Biochemist: What are the two sequences?

Structural biologist: The target is a bacterial helix-turn-helix domain-containing protein, or possibly one domain of it: MHNPLLTTKQAAQILGVSIAFLERDRWAGARVPFVKIGSRAVRYRHSDLLAYIESCTHYSTSEY

The starting design is a minibinder of 89 residues: SLKEELIEDVVEEIFDELPDIIRKVLKKLGKENEELIDLLFDIMGEYVEQFIEEVEENLDELSEEEIVEIGKEYFKKILPVLIRVILNY

The two are predicted to dock like this:
């Protein structure tokens, strides 16, 4: 599957962050988009994680 | 697998309920601030990682019902720890 739905644990591993990072992100106003399946299941599209990484990418430490 | 999805569901239930309880406590005590909120989320994350490790190491031996029960035990453990951290901050 080219764009699998990932658990919070799997998404955190891809981003190199803790599970708590993504939980806080969703709680505070999600900057990483997520999908709710039913009433409780939270998943992340792999493509959304890649887009988030791109949005955080800097090419020089002198950038704003 | 169904057990791995159940683990995630238990984790999400913990993170649905605890932060809202904690925010209410922080507001009532006048202690709502970003550094304390970060610390509380880090503590929750540490306990959740322990939950995941415990269940995954015993995955073949644990029933779905046992996984849920372990999750409830962790929830009961986490809340008083968070409250103590808030009170001592």
């Amino acid at each position: 599957m080219h764009n699998p739905l990932l658990t919070t644990k799997q998404a955190a591993q891809i981003l190199g962050v803790s599970i708590a990072f993504l939980e806080r992100d969703r709680w505070a106003g999600a900057r990483v988009p997520f999908v709710k399946i039913g009433s409780r299941a939270v998943r992340y599209r792999h493509s959304d994680l890649l887009a988030y990484i791109e949005s955080c990418t800097h090419y020089s430490t002198s950038e704003y | 697998s169904l057990k791995e999805e159940l683990i995630e569901d238990v984790v999400e239930e913990i993170f649905d309920e605890l932060p809202d309880i904690i925010r209410k406590v922080l507001k009532k005590l006048g202690k709502e601030n970003e550094e304390l909120i970060d610390l509380l989320f880090d503590i929750m994350g540490e306990y959740v990682e322990q939950f995941i490790e415990e269940v995954e190491e015993n995955l073949d031996e644990l029933s779905e019902e046992e996984i849920v029960e372990i999750g409830k035990e962790y929830f009961k453990k986490i809340l008083p720890v968070l409250i103590r951290v808030i009170l001592n901050y």

Biochemist: And the site on the target?

Structural biologist: It comprises Thr8, Lys9, Ile19, Ala20, Glu23, Arg24, Arg26 and Trp27 in helices, Ala41, Val42 and Arg43 in strands, and Thr7 and Arg40 in loops. All the structures and binding effects we discuss are inferred by computation, and none is measured. Each variant is compared with the parent sequence, meaning the best design up to that point.

Biochemist: What happens when the binder takes p.Arg23Trp, p.Glu34Lys, p.Phe41Leu and p.Ile52Ala together?

Structural biologist: The combination is predicted to be harmful, and no reliable binding arrangement emerges. In the parent sequence, binder Arg23 rests against target Trp27, binder Glu34 forms a salt bridge with target Arg24, and binder Phe41 lies against target Glu23, Arg24 and Trp27. Binder Ile52 only grazes target Lys9 and Ile19. A lysine facing an arginine and the loss of an aromatic ring are both plausible costs, but no single replacement can be blamed.

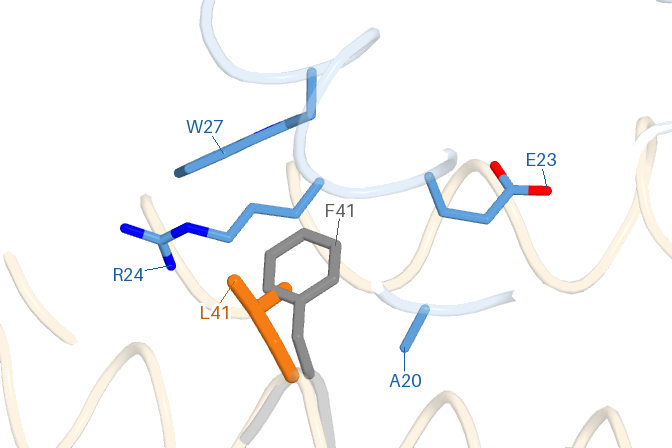
The p.Phe41Leu replacement, overlaid on the parent's pose near target Ala20, Glu23, Arg24 and Trp27, with the old side chain gray, the new one orange and target residues blue. Throughout, dashed lines are the polar contacts of just the one model drawn; the text follows the consensus of the predictions, so the two can differ.

Biochemist: What about p.Glu8Ile, in the binder's first helix?

Structural biologist: It is predicted to be harmful. Binder Glu8 sits against target Thr7 and Thr8 and hydrogen-bonds to Thr8, including its backbone, though it also lies near the like-charged target Glu23. With isoleucine, the binder cannot be placed with confidence. A branched hydrocarbon side chain may suit this polar patch poorly, since it cannot hydrogen-bond.

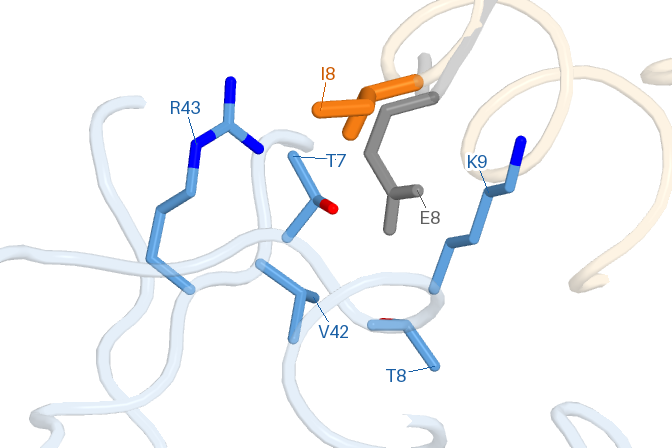
The p.Glu8Ile replacement, overlaid on the parent's pose near target Thr7, Thr8 and Lys9.

Biochemist: And p.Glu8Gln with p.Arg23Trp, p.Glu49Arg and p.Glu56Ala?

Structural biologist: This set is also predicted to be harmful, leaving the docking uncertain. It alters binder Glu8 by the target threonines and binder Arg23 on target Trp27. In the second helix, it replaces Glu49, which just brushes target Ile19, and Glu56, which pairs with target Lys9. Removing three acids and a salt bridge may matter against so basic a site, but the effects cannot be separated.

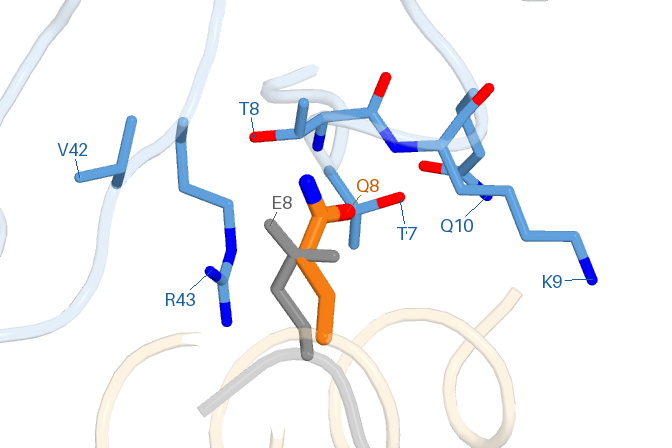
The p.Glu8Gln replacement, overlaid on the parent's pose near target Thr7, Thr8, Lys9 and Gln10.

Biochemist: How does p.Glu17Ile fare?

Structural biologist: That one is predicted to be helpful, and it becomes the parent sequence. Neither glutamate nor isoleucine at this position in the binder's first helix keeps a steady contact with the target, so the contacts do not explain the gain.

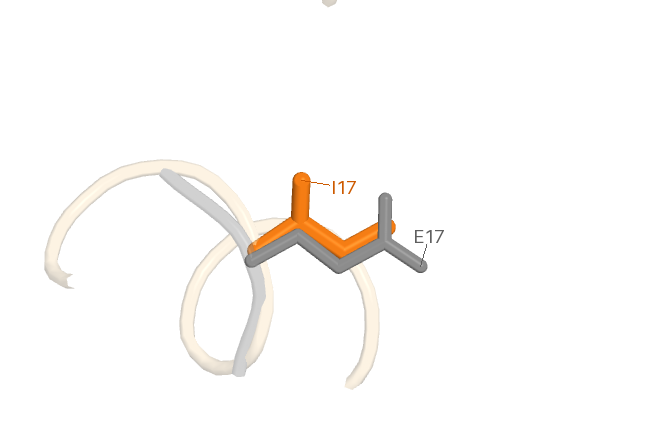
The p.Glu17Ile replacement, with no target residue close enough to be drawn.

Biochemist: What does p.Phe15Ile do in the same helix?

Structural biologist: It is predicted to be severely harmful. Binder Phe15 lies against target Ala20 and Glu23, and with isoleucine there is no dependable model of the complex. Both residues are hydrophobic, so the ring's reach and flat shape are probably what count.

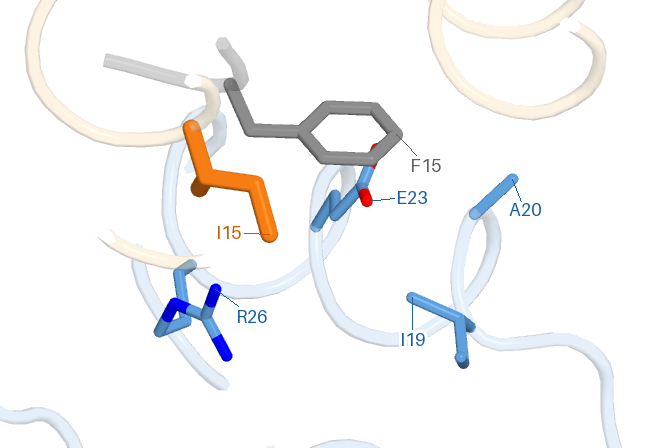
The p.Phe15Ile replacement beside target Ile19, Ala20, Glu23 and Arg26.

Biochemist: And p.Ile52Val, in the second helix?

Structural biologist: Although it removes just one carbon, it is predicted to be harmful, and the binder's placement becomes doubtful. Binder Ile52 has only glancing contact with target Lys9 and Ile19, which offers little explanation.

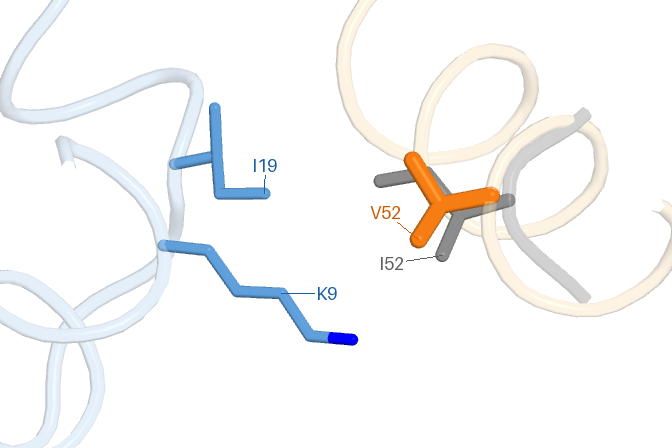
The p.Ile52Val replacement beside target Lys9 and Ile19.

Biochemist: What comes of p.Phe41Trp?

Structural biologist: It is predicted to be harmless, with about the same result as the parent sequence, which stays in place. The tryptophan covers target Glu23, Arg24 and Trp27 just as phenylalanine does, while binder Ile37 loses its contact with Trp27. There seems to be room for a larger ring, but no net benefit.

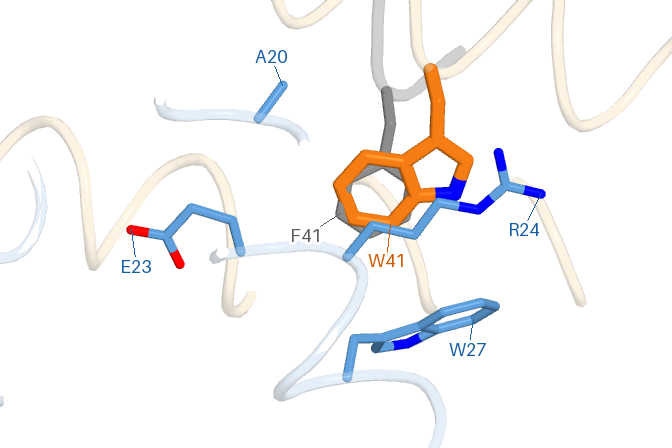
The p.Phe41Trp replacement beside target Ala20, Glu23, Arg24 and Trp27.

Biochemist: Back at binder position 8, what about p.Glu8Ser?

Structural biologist: Serine is predicted to be harmless, though no improvement, so it is not carried forward. In this parent sequence, Glu8 only skims target Thr7 and Lys9. Serine settles against Thr7, while binder Glu12 gains contact with target Val42 and binder Ile52 with target Lys9. The negative charge at position 8 appears dispensable.

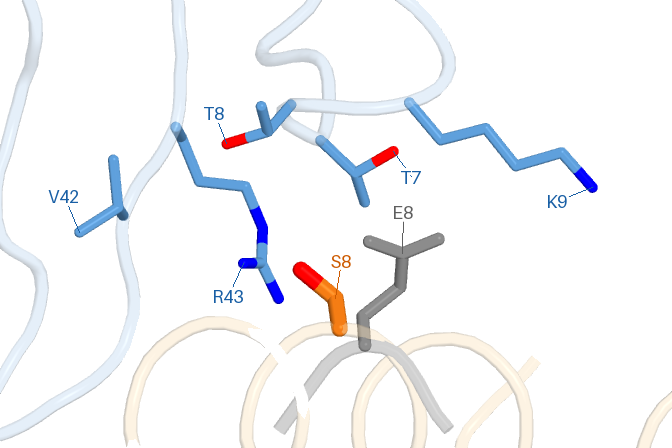
The p.Glu8Ser replacement beside target Thr7, Thr8 and Lys9.

Biochemist: And p.Glu8Tyr?

Structural biologist: Tyrosine is predicted to be harmful. Glutamate's light touch on target Thr7 and Lys9 gives way to a complex with no well-defined arrangement. Taken with isoleucine and serine, this suggests that the spot accepts small or flexible polar side chains more readily than bulky, largely hydrophobic ones.

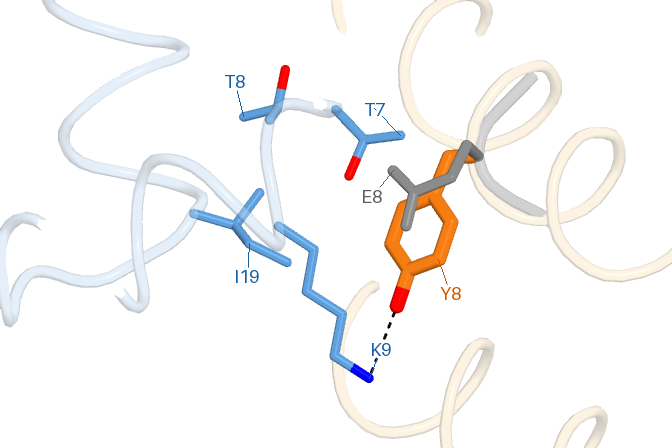
The p.Glu8Tyr replacement beside target Thr7, Thr8, Lys9 and Ile19.

Biochemist: What does tyrosine do in the second helix, as p.Phe41Tyr?

Structural biologist: There too it is predicted to be harmful, and the fit of binder residue 41 against target Glu23, Arg24 and Trp27 can no longer be modelled reliably. Since tryptophan is tolerated, bulk alone is an unlikely cause. The hydroxyl at the ring's tip may clash or be buried without a partner.

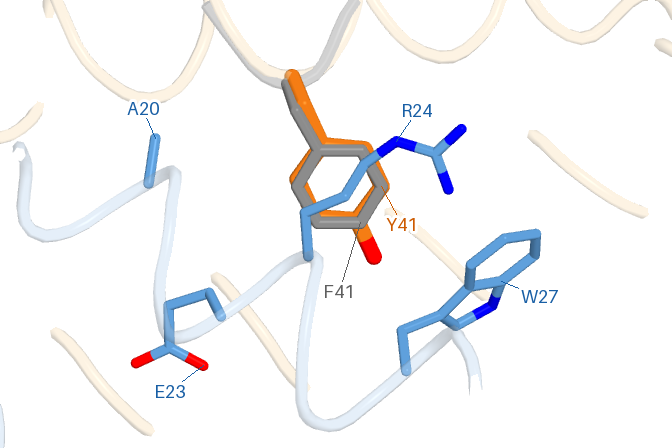
The p.Phe41Tyr replacement beside target Ala20, Glu23, Arg24 and Trp27.

Biochemist: What about p.Gly45Trp, a turn further along?

Structural biologist: The replacement is predicted to be harmful, with no convincing docked structure. Binder Gly45 lies just within reach of target Ala20. Where the two surfaces pass close together, a large indole could wedge them apart.

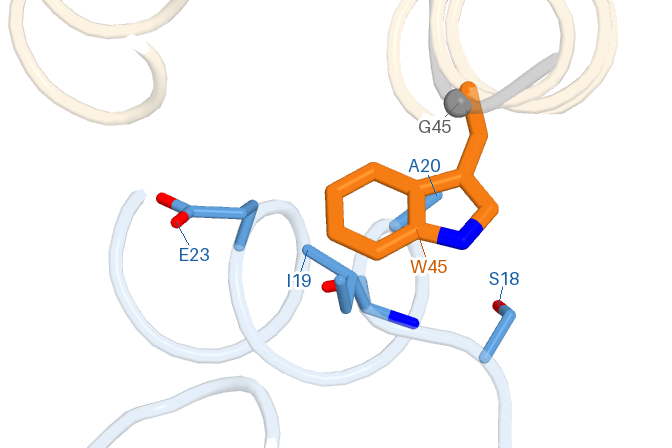
The p.Gly45Trp replacement, overlaid on the parent's pose near target Ser18, Ile19, Ala20 and Glu23.

Biochemist: How does the first helix take p.Glu12Ser?

Structural biologist: This variant is predicted to be harmful. Binder Glu12 hydrogen-bonds to target Thr8 and forms a salt bridge with target Arg26, despite lying near the acidic target Glu23. With serine, the binding mode is unresolved. Serine may be too short to engage those polar partners.

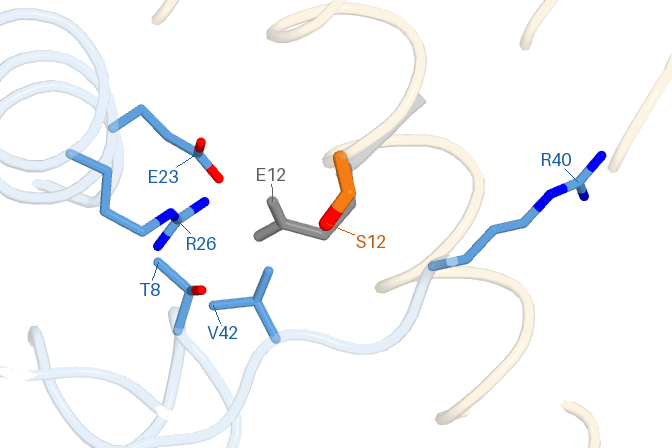
The p.Glu12Ser replacement beside target Thr8, Glu23, Arg26, Arg40 and Val42.

Biochemist: And p.Glu12Gln?

Structural biologist: Glutamine is predicted to be harmless, leaving things about level, and the parent sequence is kept. The Thr8 hydrogen bond and Arg26 salt bridge give way to hydrogen bonds with target Glu23 and Arg26. Relief from the like charge may offset the lost ion pair. It seems that reaching polar partners matters more here than charge itself.

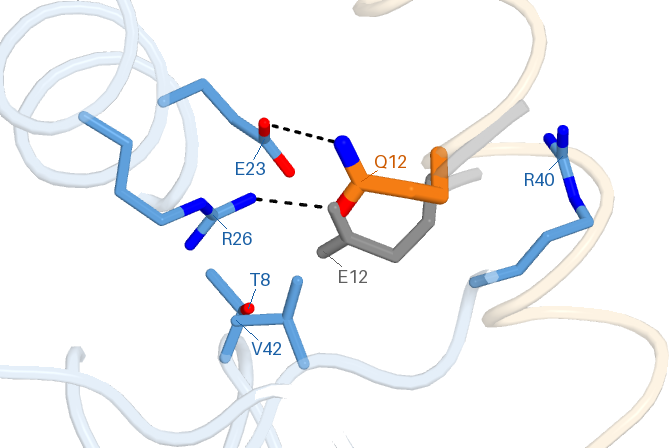
The p.Glu12Gln replacement beside target Thr8, Glu23, Arg26, Arg40 and Val42.

Biochemist: What about its neighbour, with p.Glu13Asp?

Structural biologist: The shorter acid is predicted to be helpful, and this variant is the new parent sequence. Binder Glu13 has no lasting target contact, whereas Asp13 forms a salt bridge with target Arg40. Having fewer rotatable bonds, aspartate may hold its charge in place more steadily. The gain comes even though binder Phe41 loses contact with target Glu23.

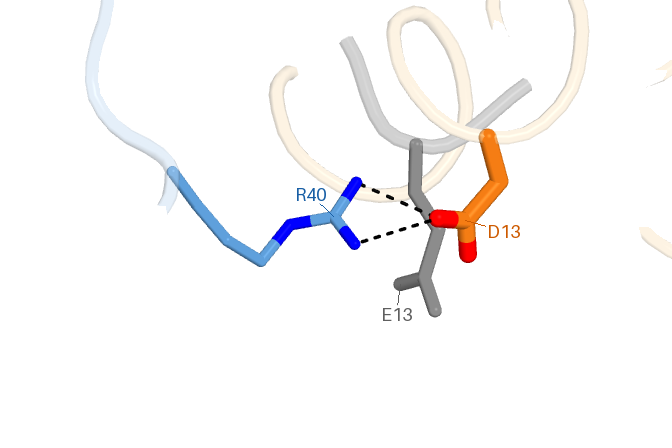
The p.Glu13Asp replacement beside target Arg40.

Biochemist: What happens with p.Glu5Leu, p.Glu12Asp, p.Pro19Gly and p.Val68Glu together?

Structural biologist: As a group they are predicted to be helpful, and all four enter the parent sequence. Binder Leu5 brushes target Thr7 and Arg43, where glutamate made no steady contact. Asp12 keeps the salt bridge to target Arg26 and the proximity to target Glu23, and adds a hydrogen bond to target Thr8 and packing against target Val42. Binder Pro19 rests on target Trp27, whereas Gly19 hydrogen-bonds to it through the backbone. In the third helix, Glu68 forms a salt bridge with target Arg40, which valine cannot do.

Biochemist: Does the rest of the interface shift?

Structural biologist: Yes. Binder Glu8 now sits against target Thr7 and Lys9 and hydrogen-bonds to the Lys9 backbone, but loses a salt bridge to target Arg43. Binder Asp16 gives up its pairing with target Arg40, and binder Asp20 its hydrogen bond to target Trp27. With so much rearranged, no single replacement earns the credit.

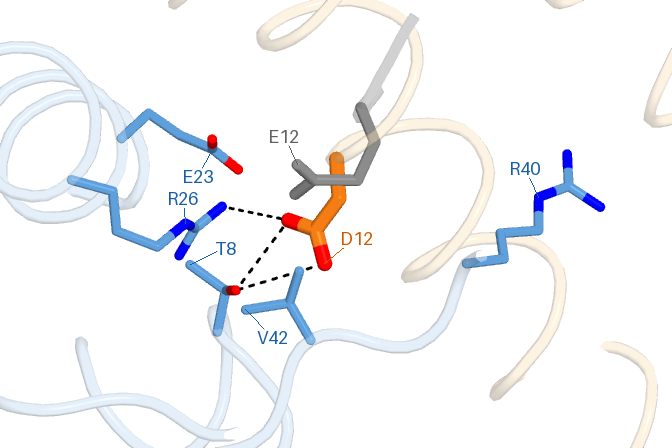
The p.Glu12Asp replacement beside target Thr8, Glu23, Arg26, Arg40 and Val42.

Biochemist: And p.Ile52Ser?

Structural biologist: Serine here is predicted to be helpful, and it is carried forward. Binder Ile52 grazes target Ile19, while Ser52 has no steady target contact. Elsewhere, binder Ile37 gains packing against target Arg24, and binder Glu8 loses its hydrogen bond to the target Lys9 backbone. These contacts do not explain why serine helps when valine is harmful, and the two have different parent sequences, so no simple size rule follows.

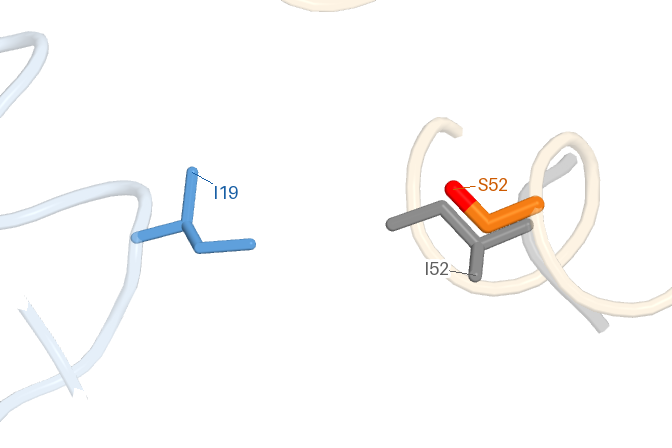
The p.Ile52Ser replacement beside target Ile19.

Biochemist: Which design comes out best overall?

Structural biologist: That last variant, which carries p.Glu5Leu, p.Glu12Asp, p.Glu13Asp, p.Glu17Ile, p.Pro19Gly, p.Ile52Ser and p.Val68Glu. It is predicted to be far better than the starting design, with a confidently modelled interface. Its sequence is: SLKELLIEDVVDDIFDILGDIIRKVLKKLGKENEELIDLLFDIMGEYVEQFSEEVEENLDELSEEEIEEIGKEYFKKILPVLIRVILNY

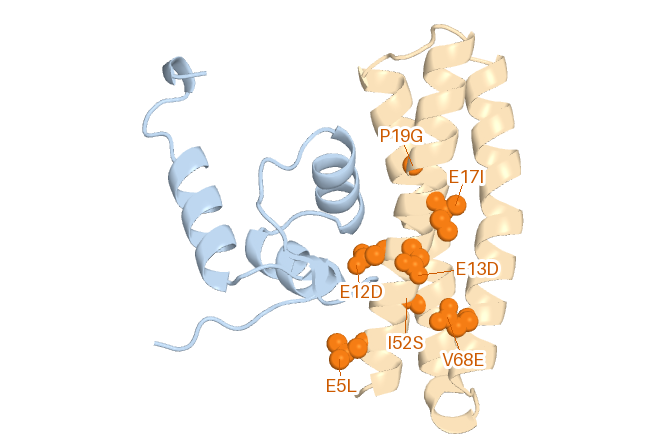
The whole final complex, with the target pale blue, the binder pale orange and side chains that differ from the start as orange spheres.

Biochemist: So what does this target want from a binder?

Structural biologist: The predictions favor a hydrophobic patch surrounded by acids. Binder Phe15 covers target Ala20 and Glu23, while binder Ile37 and Phe41 lie against target Arg24 and Trp27, with tryptophan an acceptable alternative at 41. Binder Arg23 and the Gly19 backbone also engage Trp27.

Around that patch, binder Asp9 pairs with target Arg43, Asp12 with Arg26, Asp13 and Glu68 with Arg40, Glu34 and Asp38 with Arg24, and Glu56 with Lys9. Among these, only Asp13 has its benefit shown by a single replacement. Binder position 12 appears to need an acid or amide long enough to reach target Arg26, and position 8 a small or flexible polar side chain.

The predictions disfavor isoleucine at binder position 15 most strongly, and also isoleucine or tyrosine at 8, serine at 12, tyrosine at 41, tryptophan at 45 and valine at 52. They favor Ile17 and Ser52, so positions with no steady target contact deserve attention too.